User: The target is a bacterial addiction module toxin of the RelE/StbE family: MNRDIVWTTQFKKDYKLALKRHLNIDLLDDIIRALSRGETLPEKNKDHALSGDWIGHRECHIQPDWLLVYRIEDDVLVLTLARTGTHSDLFGK

The starting antibody Fv, numbered sequentially along each chain, is: VH: EVQLVQSGAEVKKPGSSVKVSCKASGYTFSNAYFSWVRQAPGQGLEWMGEILPLLGMTYYAQKFQGRVTITADESTSTAYMELSSLRSEDTAVYYCARYGNQKGKPQEYWGQGTLVTVSS VL: NFMLTQPHSVSESPGKTVTISCTRSSGKISPKTVQWYQQRPGSAPTTVIYRNGKRASGVPDRFSGSIDSSSNSASLTISGLKTEDEADYYCQSVDSSSGSDVFGGGTKLTVL

Predicted starting complex, target first:
Amino acid sequence: MNRDIVWTTQFKKDYKLALKRHLNIDLLDDIIRALSRGETLPEKNKDHALSGDWIGHRECHIQPDWLLVYRIEDDVLVLTLARTGTHSDLFGK
Amino acid sequence: EVQLVQSGAEVKKPGSSVKVSCKASGYTFSNAYFSWVRQAPGQGLEWMGEILPLLGMTYYAQKFQGRVTITADESTSTAYMELSSLRSEDTAVYYCARYGNQKGKPQEYWGQGTLVTVSS
Amino acid sequence: NFMLTQPHSVSESPGKTVTISCTRSSGKISPKTVQWYQQRPGSAPTTVIYRNGKRASGVPDRFSGSIDSSSNSASLTISGLKTEDEADYYCQSVDSSSGSDVFGGGTKLTVL
């Protein structure tokens, strides 16, 4: 049983930007599918919880400078895609 | 309420193709995977593949790679599975399945199944 | 590239407890990816246990799922057996390397 996938308005913009930058979108899509299935991501993806303003969210690395910020609500099996992009795009300045 | 309704039974000749439809109602179509699972007579369940309509991403079992095509039409809320180069061992009931969250309670919904018979 | 091995059949008397095993042939089994399905003759499968041993909506609490890491297996346990529990039961997990879903071969439960 896969999680429902919800994306924010900002994630939709981030996704379109990744396409315009010719990023390998298959890498992002594979991680989204793994998370929706309840799989644990490999160590190379550096999956970890966030704190502060992002409490309740997690972050992983699709590539070294390509991040996915997401949230899991296991009580209702929902995966929320919050942001994707470079460290500068998401946390810059 | 989520409901999956599949197309009717079909009788096919070896070497032909079949396309089974699965119409969803009751929830947003695009944000969950539609999976296809078949069951040959007296046999177990066999996963064929799935689609996430939101991203248009498909995944196929290696056994069916090159013979199966899974698609989705958001305007009609319908998923499709097409299996080509049919053989007698493809005789099975074909199911679609989708996750749904009804009032905070997760549930997986299955279509009624579509019998495909491949015979000469 | 792994298999999920289930016994072909199990039987037990009404009111008793049965356990159906599901052994993964390679790679570690994870409760986060294990699910159990019930299928009555002539019907589509229905989910009874989804990830982390949770019962699907409407499933009685006499159904439970568990993991045994030492044997690399999952188990479906049905207590207080009723004749209506007579069905085929399938475990399912995921193959991270191929991206495929994998079903066990199925177990026919007979309630005598």
């Amino acid at each position: 049983m896969n999680r429902d996938i919800v994306w924010t308005t900002q994630f939709k913009k981030d996704y379109k930007l990744a396409l315009k930058r010719h990023l390998n979108i298959d890498l992002l899509d594979d991680i989204i599918r793994a998370l929706s299935r309840g799989e644990t991501l490999p160590e190379k993806n550096k999956d970890h919880a966030l704190s502060g303003d992002w409490i309740g969210h997690r972050e992983c690395h699709i590539q070294p400078d390509w991040l996915l910020v997401y949230r899991i609500e296991d009580d209702v099996l929902v995966l929320t895609l919050a942001r994707t992009g470079t460290h500068s795009d998401l946390f810059g300045k | 309420e989520v409901q999956l309704v599949q197309s009717g039974a079909e009788v096919k000749k070896p070497g032909s193709s079949v396309k089974v439809s699965c119409k969803a109602s009751g929830y947003t179509f695009s944000n969950a995977y539609f999976s296809w699972v078949r069951q040959a007579p007296g046999q177990g369940l066999e996963w064929m593949g799935e689609i996430l309509p939101l991203l248009g991403m498909t995944y196929y079992a290696q056994k069916f790679q090159g013979r199966v095509t899974i698609t989705a039409d958001e305007s009609t809320s319908t998923a499709y599975m097409e299996l080509s180069s049919l053989r007698s061992e493809d005789t099975a009931v074909y199911y679609c399945a989708r996750y749904g969250n009804q009032k905070g309670k997760p549930q997986e919904y299955w279509g009624q199944g579509t019998l495909v018979t491949v015979s000469s | 590239n792994f298999m999920l091995t289930q016994p072909h059949s199990v039987s037990e008397s009404p009111g008793k407890t049965v356990t159906i095993s599901c052994t993964r042939s390679s790679g570690k089994i994870s409760p986060k990816t294990v699910q159990w399905y019930q299928q009555r003759p002539g019907s589509a499968p229905t989910t009874v246990i989804y990830r982390n041993g949770k019962r699907a909506s409407g499933v009685p609490d006499r159904f439970s799922g568990s993991i045994d890491s030492s044997s690399n297996s999952a188990s479906l346990t049905i207590s207080g057996l009723k004749t209506e529990d007579e069905a085929d039961y399938y475990c399912q997990s995921v193959d991270s390397s191929s991206g495929s879903d994998v079903f066990g071969g199925g177990t026919k439960l007979t309630v005598l």

Reply: All structures and binding effects here are model predictions, so experiments might show something different.

User: What happens with heavy Glu50Arg, heavy Pro106Ser and light Asp95Thr?

Reply: Heavy Glu50 salt-bridges target Arg33, heavy Pro106 rests against target Leu77, and light Asp95 has no steady partner. This design is expected to be a far weaker binder than the start. No reliable pose emerges; repulsion between arginines may contribute.

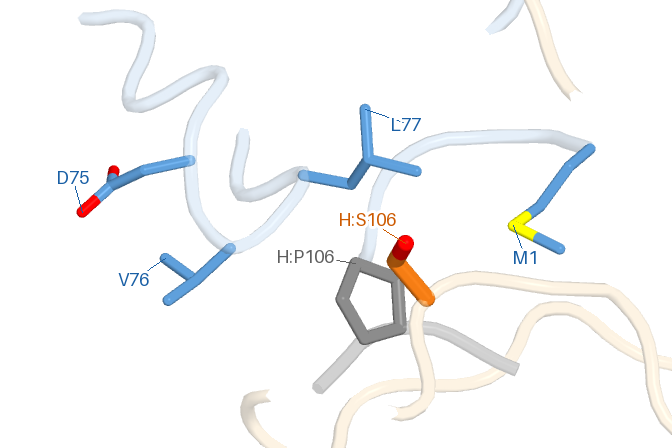
Heavy Pro106Ser overlaid on the earlier pose near target Leu77, with the old side chain gray, the new orange and the target blue. Throughout, dashed lines are the polar contacts of just the one model drawn; only those that persist from model to model count as bonds in the text.

User: And heavy Asn101Glu with light Val94Asp and Ser96Lys?

Reply: Heavy Asn101 grazes target Asp4 and Val76, light Val94 touches target Arg37, and light Ser96 hydrogen-bonds to target Glu39. A weaker binder is expected. The pose is uncertain, though glutamate might repel target Asp4.

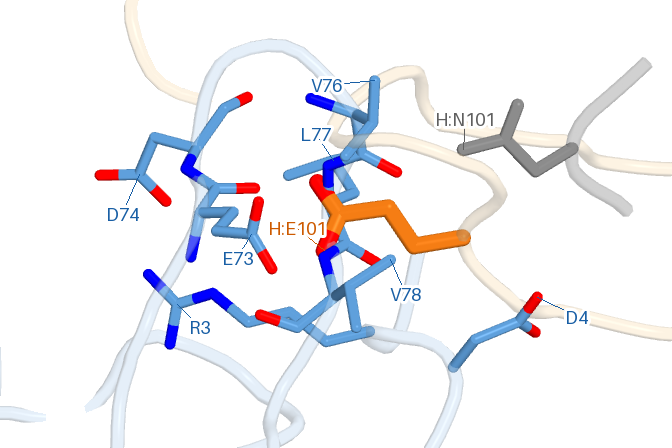
Heavy Asn101Glu overlaid on the earlier pose near target Asp4 and Val76.

User: What about heavy Tyr99Asn?

Reply: The tyrosine lies against target Asn2. The variant is expected to be a stronger binder and becomes the incumbent. Asparagine touches target Met1 and Asn2 and hydrogen-bonds to the latter's backbone, suggesting that this terminus prefers something smaller than an aromatic ring.

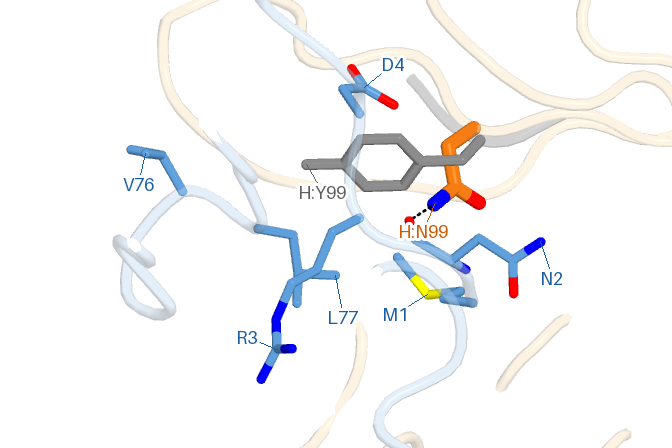
Heavy Tyr99Asn beside target Met1 and Asn2.

User: And heavy Met57Thr?

Reply: Methionine contacts target Asp29. The mutation is expected to give a stronger binder and is kept. The contact is unchanged, leaving the gain unexplained, though a small polar residue may suit an acidic neighbor.

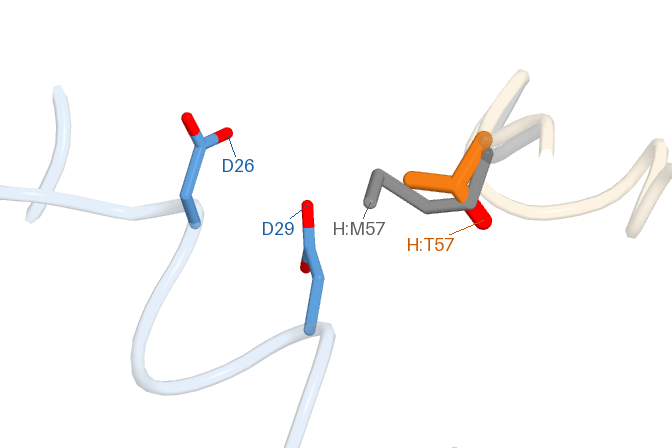
Heavy Met57Thr near target Asp26 and Asp29.

User: How about heavy Asn99Leu, heavy Gln107Lys and light Pro31Ser?

Reply: Heavy Asn99 engages target Met1 and Asn2, heavy Gln107 brushes that methionine, and light Pro31 lacks steady contact. Expected to be a stronger binder, this becomes the incumbent. Leucine packs against target Asn2 and bonds with it backbone to backbone, lysine skims target Met1, and serine grazes target Glu39. Contacts also shift elsewhere, and no single mutation can be credited.

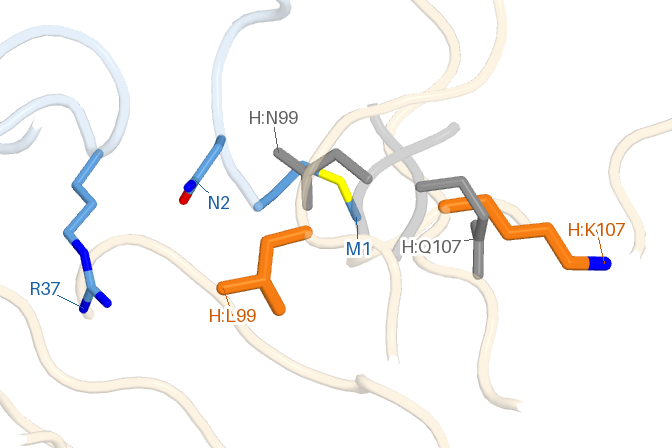
Heavy Asn99Leu and Gln107Lys near target Met1 and Asn2, with the old binder overlaid on the new pose.

User: And heavy Glu50Asp, Leu54Phe and Asn101Met?

Reply: The glutamate pairs with target Arg33 and Arg37, the leucine touches target Ile5 and Trp7, and the asparagine now hydrogen-bonds to target Asn2, Asp4 and Leu77. The expectation is a weaker binder. Aspartate keeps the salt bridges and phenylalanine meets target Trp7, Lys12 and Tyr15, but methionine loses asparagine's side-chain hydrogen bonds, a plausible cost.

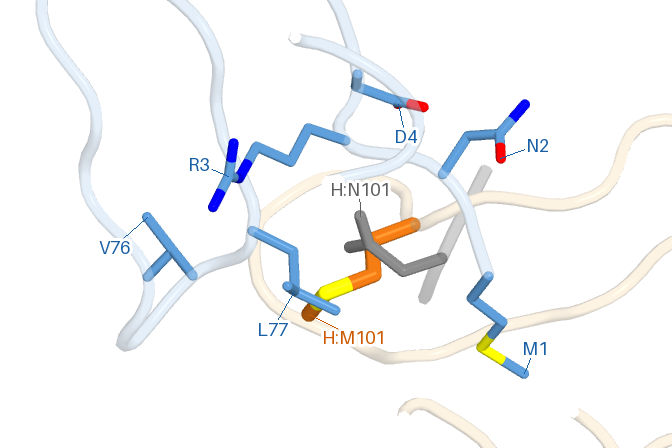
Heavy Asn101Met among target Asn2, Asp4 and Leu77.

User: What does heavy Tyr33His do?

Reply: Tyrosine sits against target Ile5 and Arg33. Replacing it is expected to make a much weaker binder. Histidine touches target Asn2 and Arg33 and hydrogen-bonds to target Ser36, which apparently cannot replace hydrophobic packing against the isoleucine.

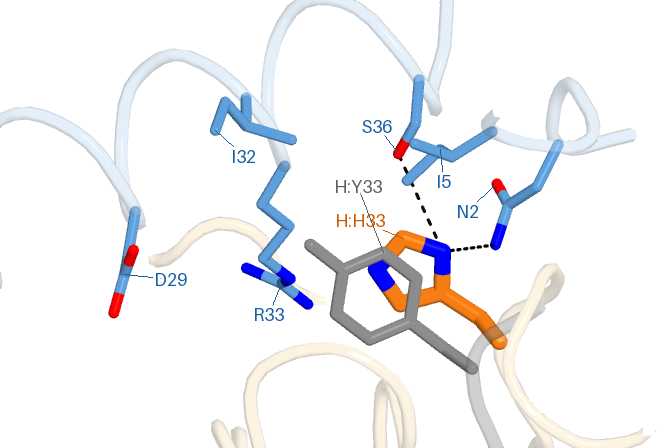
Heavy Tyr33His near target Ile5, Arg33 and Ser36.

User: And heavy Leu99Phe, heavy Glu108Leu and light Thr33Tyr?

Reply: The old residues hydrogen-bond to target Asn2, Met1 and Glu39, respectively. A far weaker binder is expected. Those bonds disappear: phenylalanine lies along target Asn2 to Asp4, leucine has no steady partner, and tyrosine meets target Gly38. Any of these losses could matter.

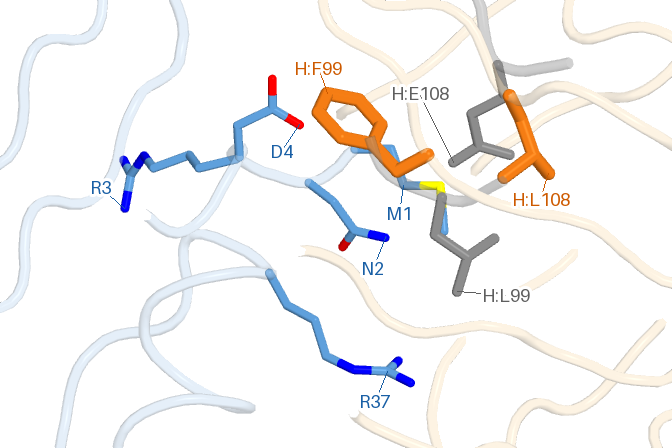
Heavy Leu99Phe and Glu108Leu near target Met1 to Asp4.

User: What about heavy Pro106Leu, heavy Glu108His and light Thr33Asn?

Reply: Proline touches target Met1 and Leu77, glutamate bonds to target Met1, and threonine to target Glu39. This is expected to be a much weaker binder. Leucine moves to target Asn2 and histidine only brushes target Met1, while asparagine bonds with target Arg37 and Glu39. A looser hold on the terminus may be responsible.

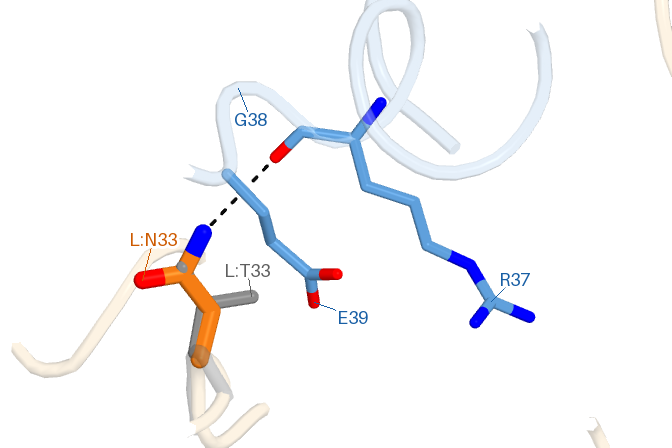
Light Thr33Asn beside target Arg37, Gly38 and Glu39.

User: And heavy Tyr33Phe, heavy Leu52Ile and light Lys32Asp?

Reply: Both heavy residues contact target Ile5, the tyrosine also meets target Arg33, and the lysine touches target Glu39. Together the mutations are expected to yield a far weaker binder. The pose changes: phenylalanine loses steady contact, isoleucine meets target Lys16, and aspartate pairs with target Arg21. Repulsion from target Glu39 might disfavor the original arrangement.

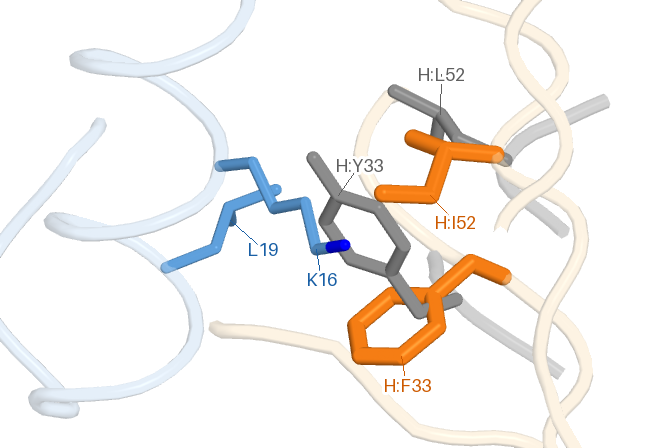
Heavy Tyr33Phe and Leu52Ile with target Lys16 and Leu19, the old binder overlaid on the new pose.

User: How does heavy Gly104Leu fare?

Reply: Glycine bonds backbone to backbone with target Val76. A much weaker binder is expected. Leucine loses that bond and merely skims target Asp75 and Val76, so CDR-H3 may need glycine's flexibility here.

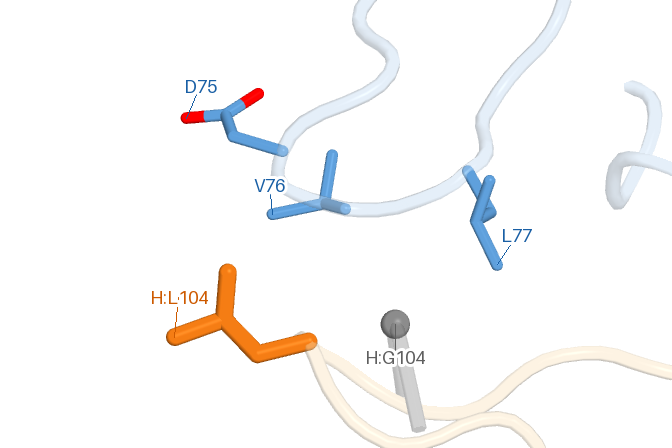
Heavy Gly104Leu near target Asp75 and Val76.

User: And heavy Glu108Leu alone?

Reply: Glutamate packs against target Met1 and hydrogen-bonds to its backbone. The design is expected to be a weaker binder. Leucine retains only the packing, suggesting that the polar bond matters.

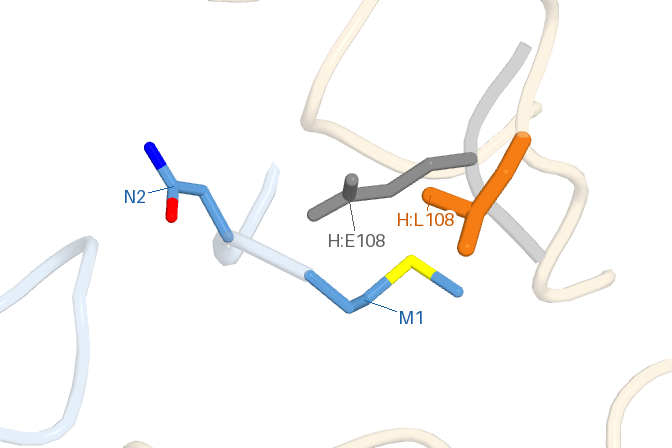
Heavy Glu108Leu beside target Met1 and Asn2.

User: What about heavy Glu108Tyr?

Reply: This replaces the same partner of target Met1, and a far weaker binder is expected. Tyrosine touches target Met1 and Leu77 without the hydrogen bond. Heavy Leu99 and Asn101 also lose bonds, perhaps because the ring crowds the loop.

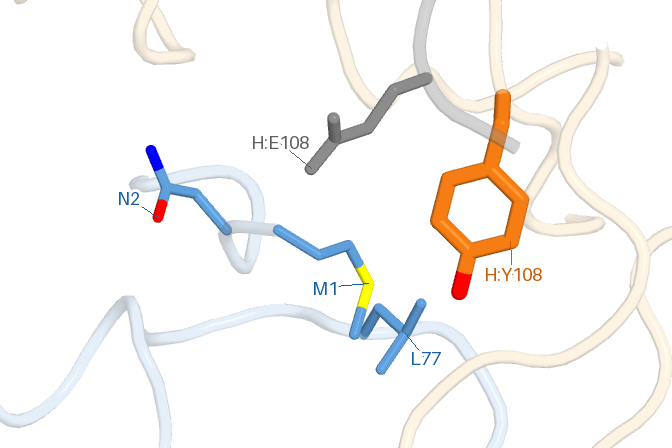
Heavy Glu108Tyr near target Met1 and Leu77.

User: And heavy Leu99Val, heavy Lys107Arg and light Gln92Asn?

Reply: Leucine holds target Asn2, while lysine and glutamine graze target Met1 and Arg37, respectively. The result is expected to be a much weaker binder. The pose shifts, and none of the new residues makes steady contact. Valine's branching might distort CDR-H3, but its effect is not isolated.

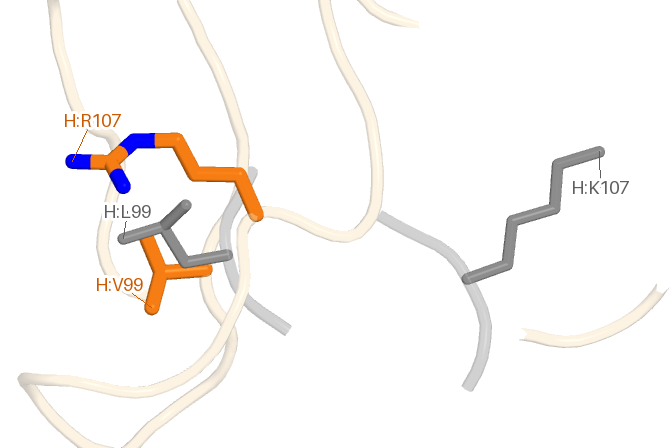
Heavy Leu99Val and Lys107Arg, with the old binder overlaid on the new pose and no target residue close enough to draw.

User: What does heavy Glu108Met do?

Reply: The glutamate again starts out bonded to target Met1. A weaker binder is expected. Like leucine, methionine keeps the packing but loses the bond, so a carboxylate probably suits the target's amino terminus better.

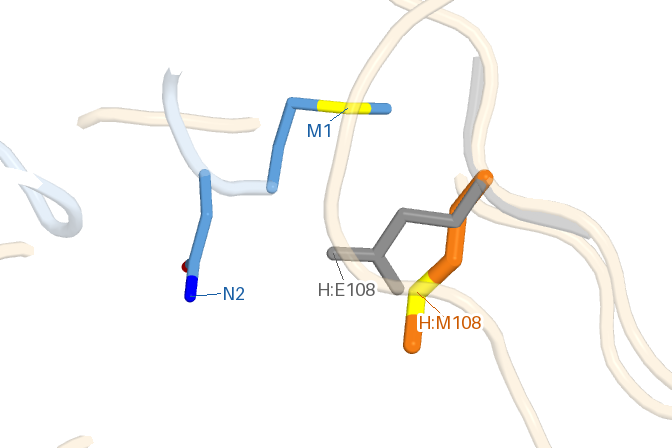
Heavy Glu108Met beside target Met1 and Asn2.

User: Which design is best overall, and what does this target want?

Reply: The incumbent, carrying heavy Met57Thr, Tyr99Leu and Gln107Lys plus light Pro31Ser, is expected to be a far stronger binder than the start: VH: EVQLVQSGAEVKKPGSSVKVSCKASGYTFSNAYFSWVRQAPGQGLEWMGEILPLLGTTYYAQKFQGRVTITADESTSTAYMELSSLRSEDTAVYYCARLGNQKGKPKEYWGQGTLVTVSS VL: NFMLTQPHSVSESPGKTVTISCTRSSGKISSKTVQWYQQRPGSAPTTVIYRNGKRASGVPDRFSGSIDSSSNSASLTISGLKTEDEADYYCQSVDSSSGSDVFGGGTKLTVL

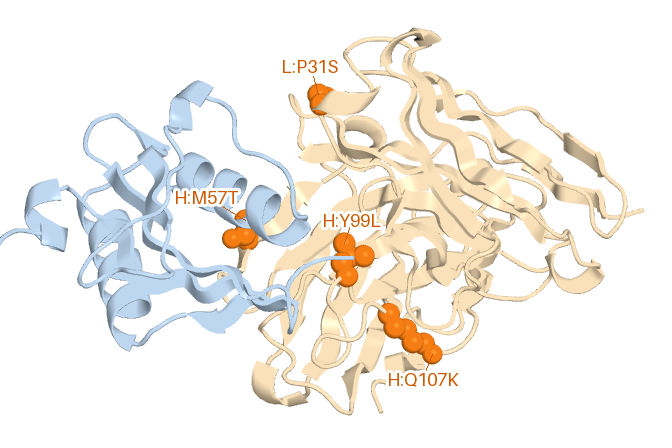
The final complex, with the target pale blue, the binder pale orange and side chains that differ from the start as orange spheres.

The predictions favor a CDR-H3 that grips the target's amino terminus and nearby Val76 and Leu77. That means leucine at heavy 99, hydrogen-bonding side chains at heavy Asn101 and Glu108, and probably heavy Gly104 and Pro106 to shape the loop.

They also favor aromatic heavy Tyr33 and hydrophobic heavy Leu52, Leu54 and Leu55 over target Ile5, Trp7 and Tyr15. Acidic heavy Glu50 and light Asp101 meet the target's Arg33 and Arg37 patch, while small, polar heavy Thr57 and light Thr33 bond to target Asp29 and Glu39.

The predictions argue against histidine at heavy 33, leucine at heavy 104, and hydrophobic or aromatic residues at heavy 108. Aromatics at heavy 99 also look unfavorable, as does introducing like charges across the interface, though that last inference rests only on combined mutations.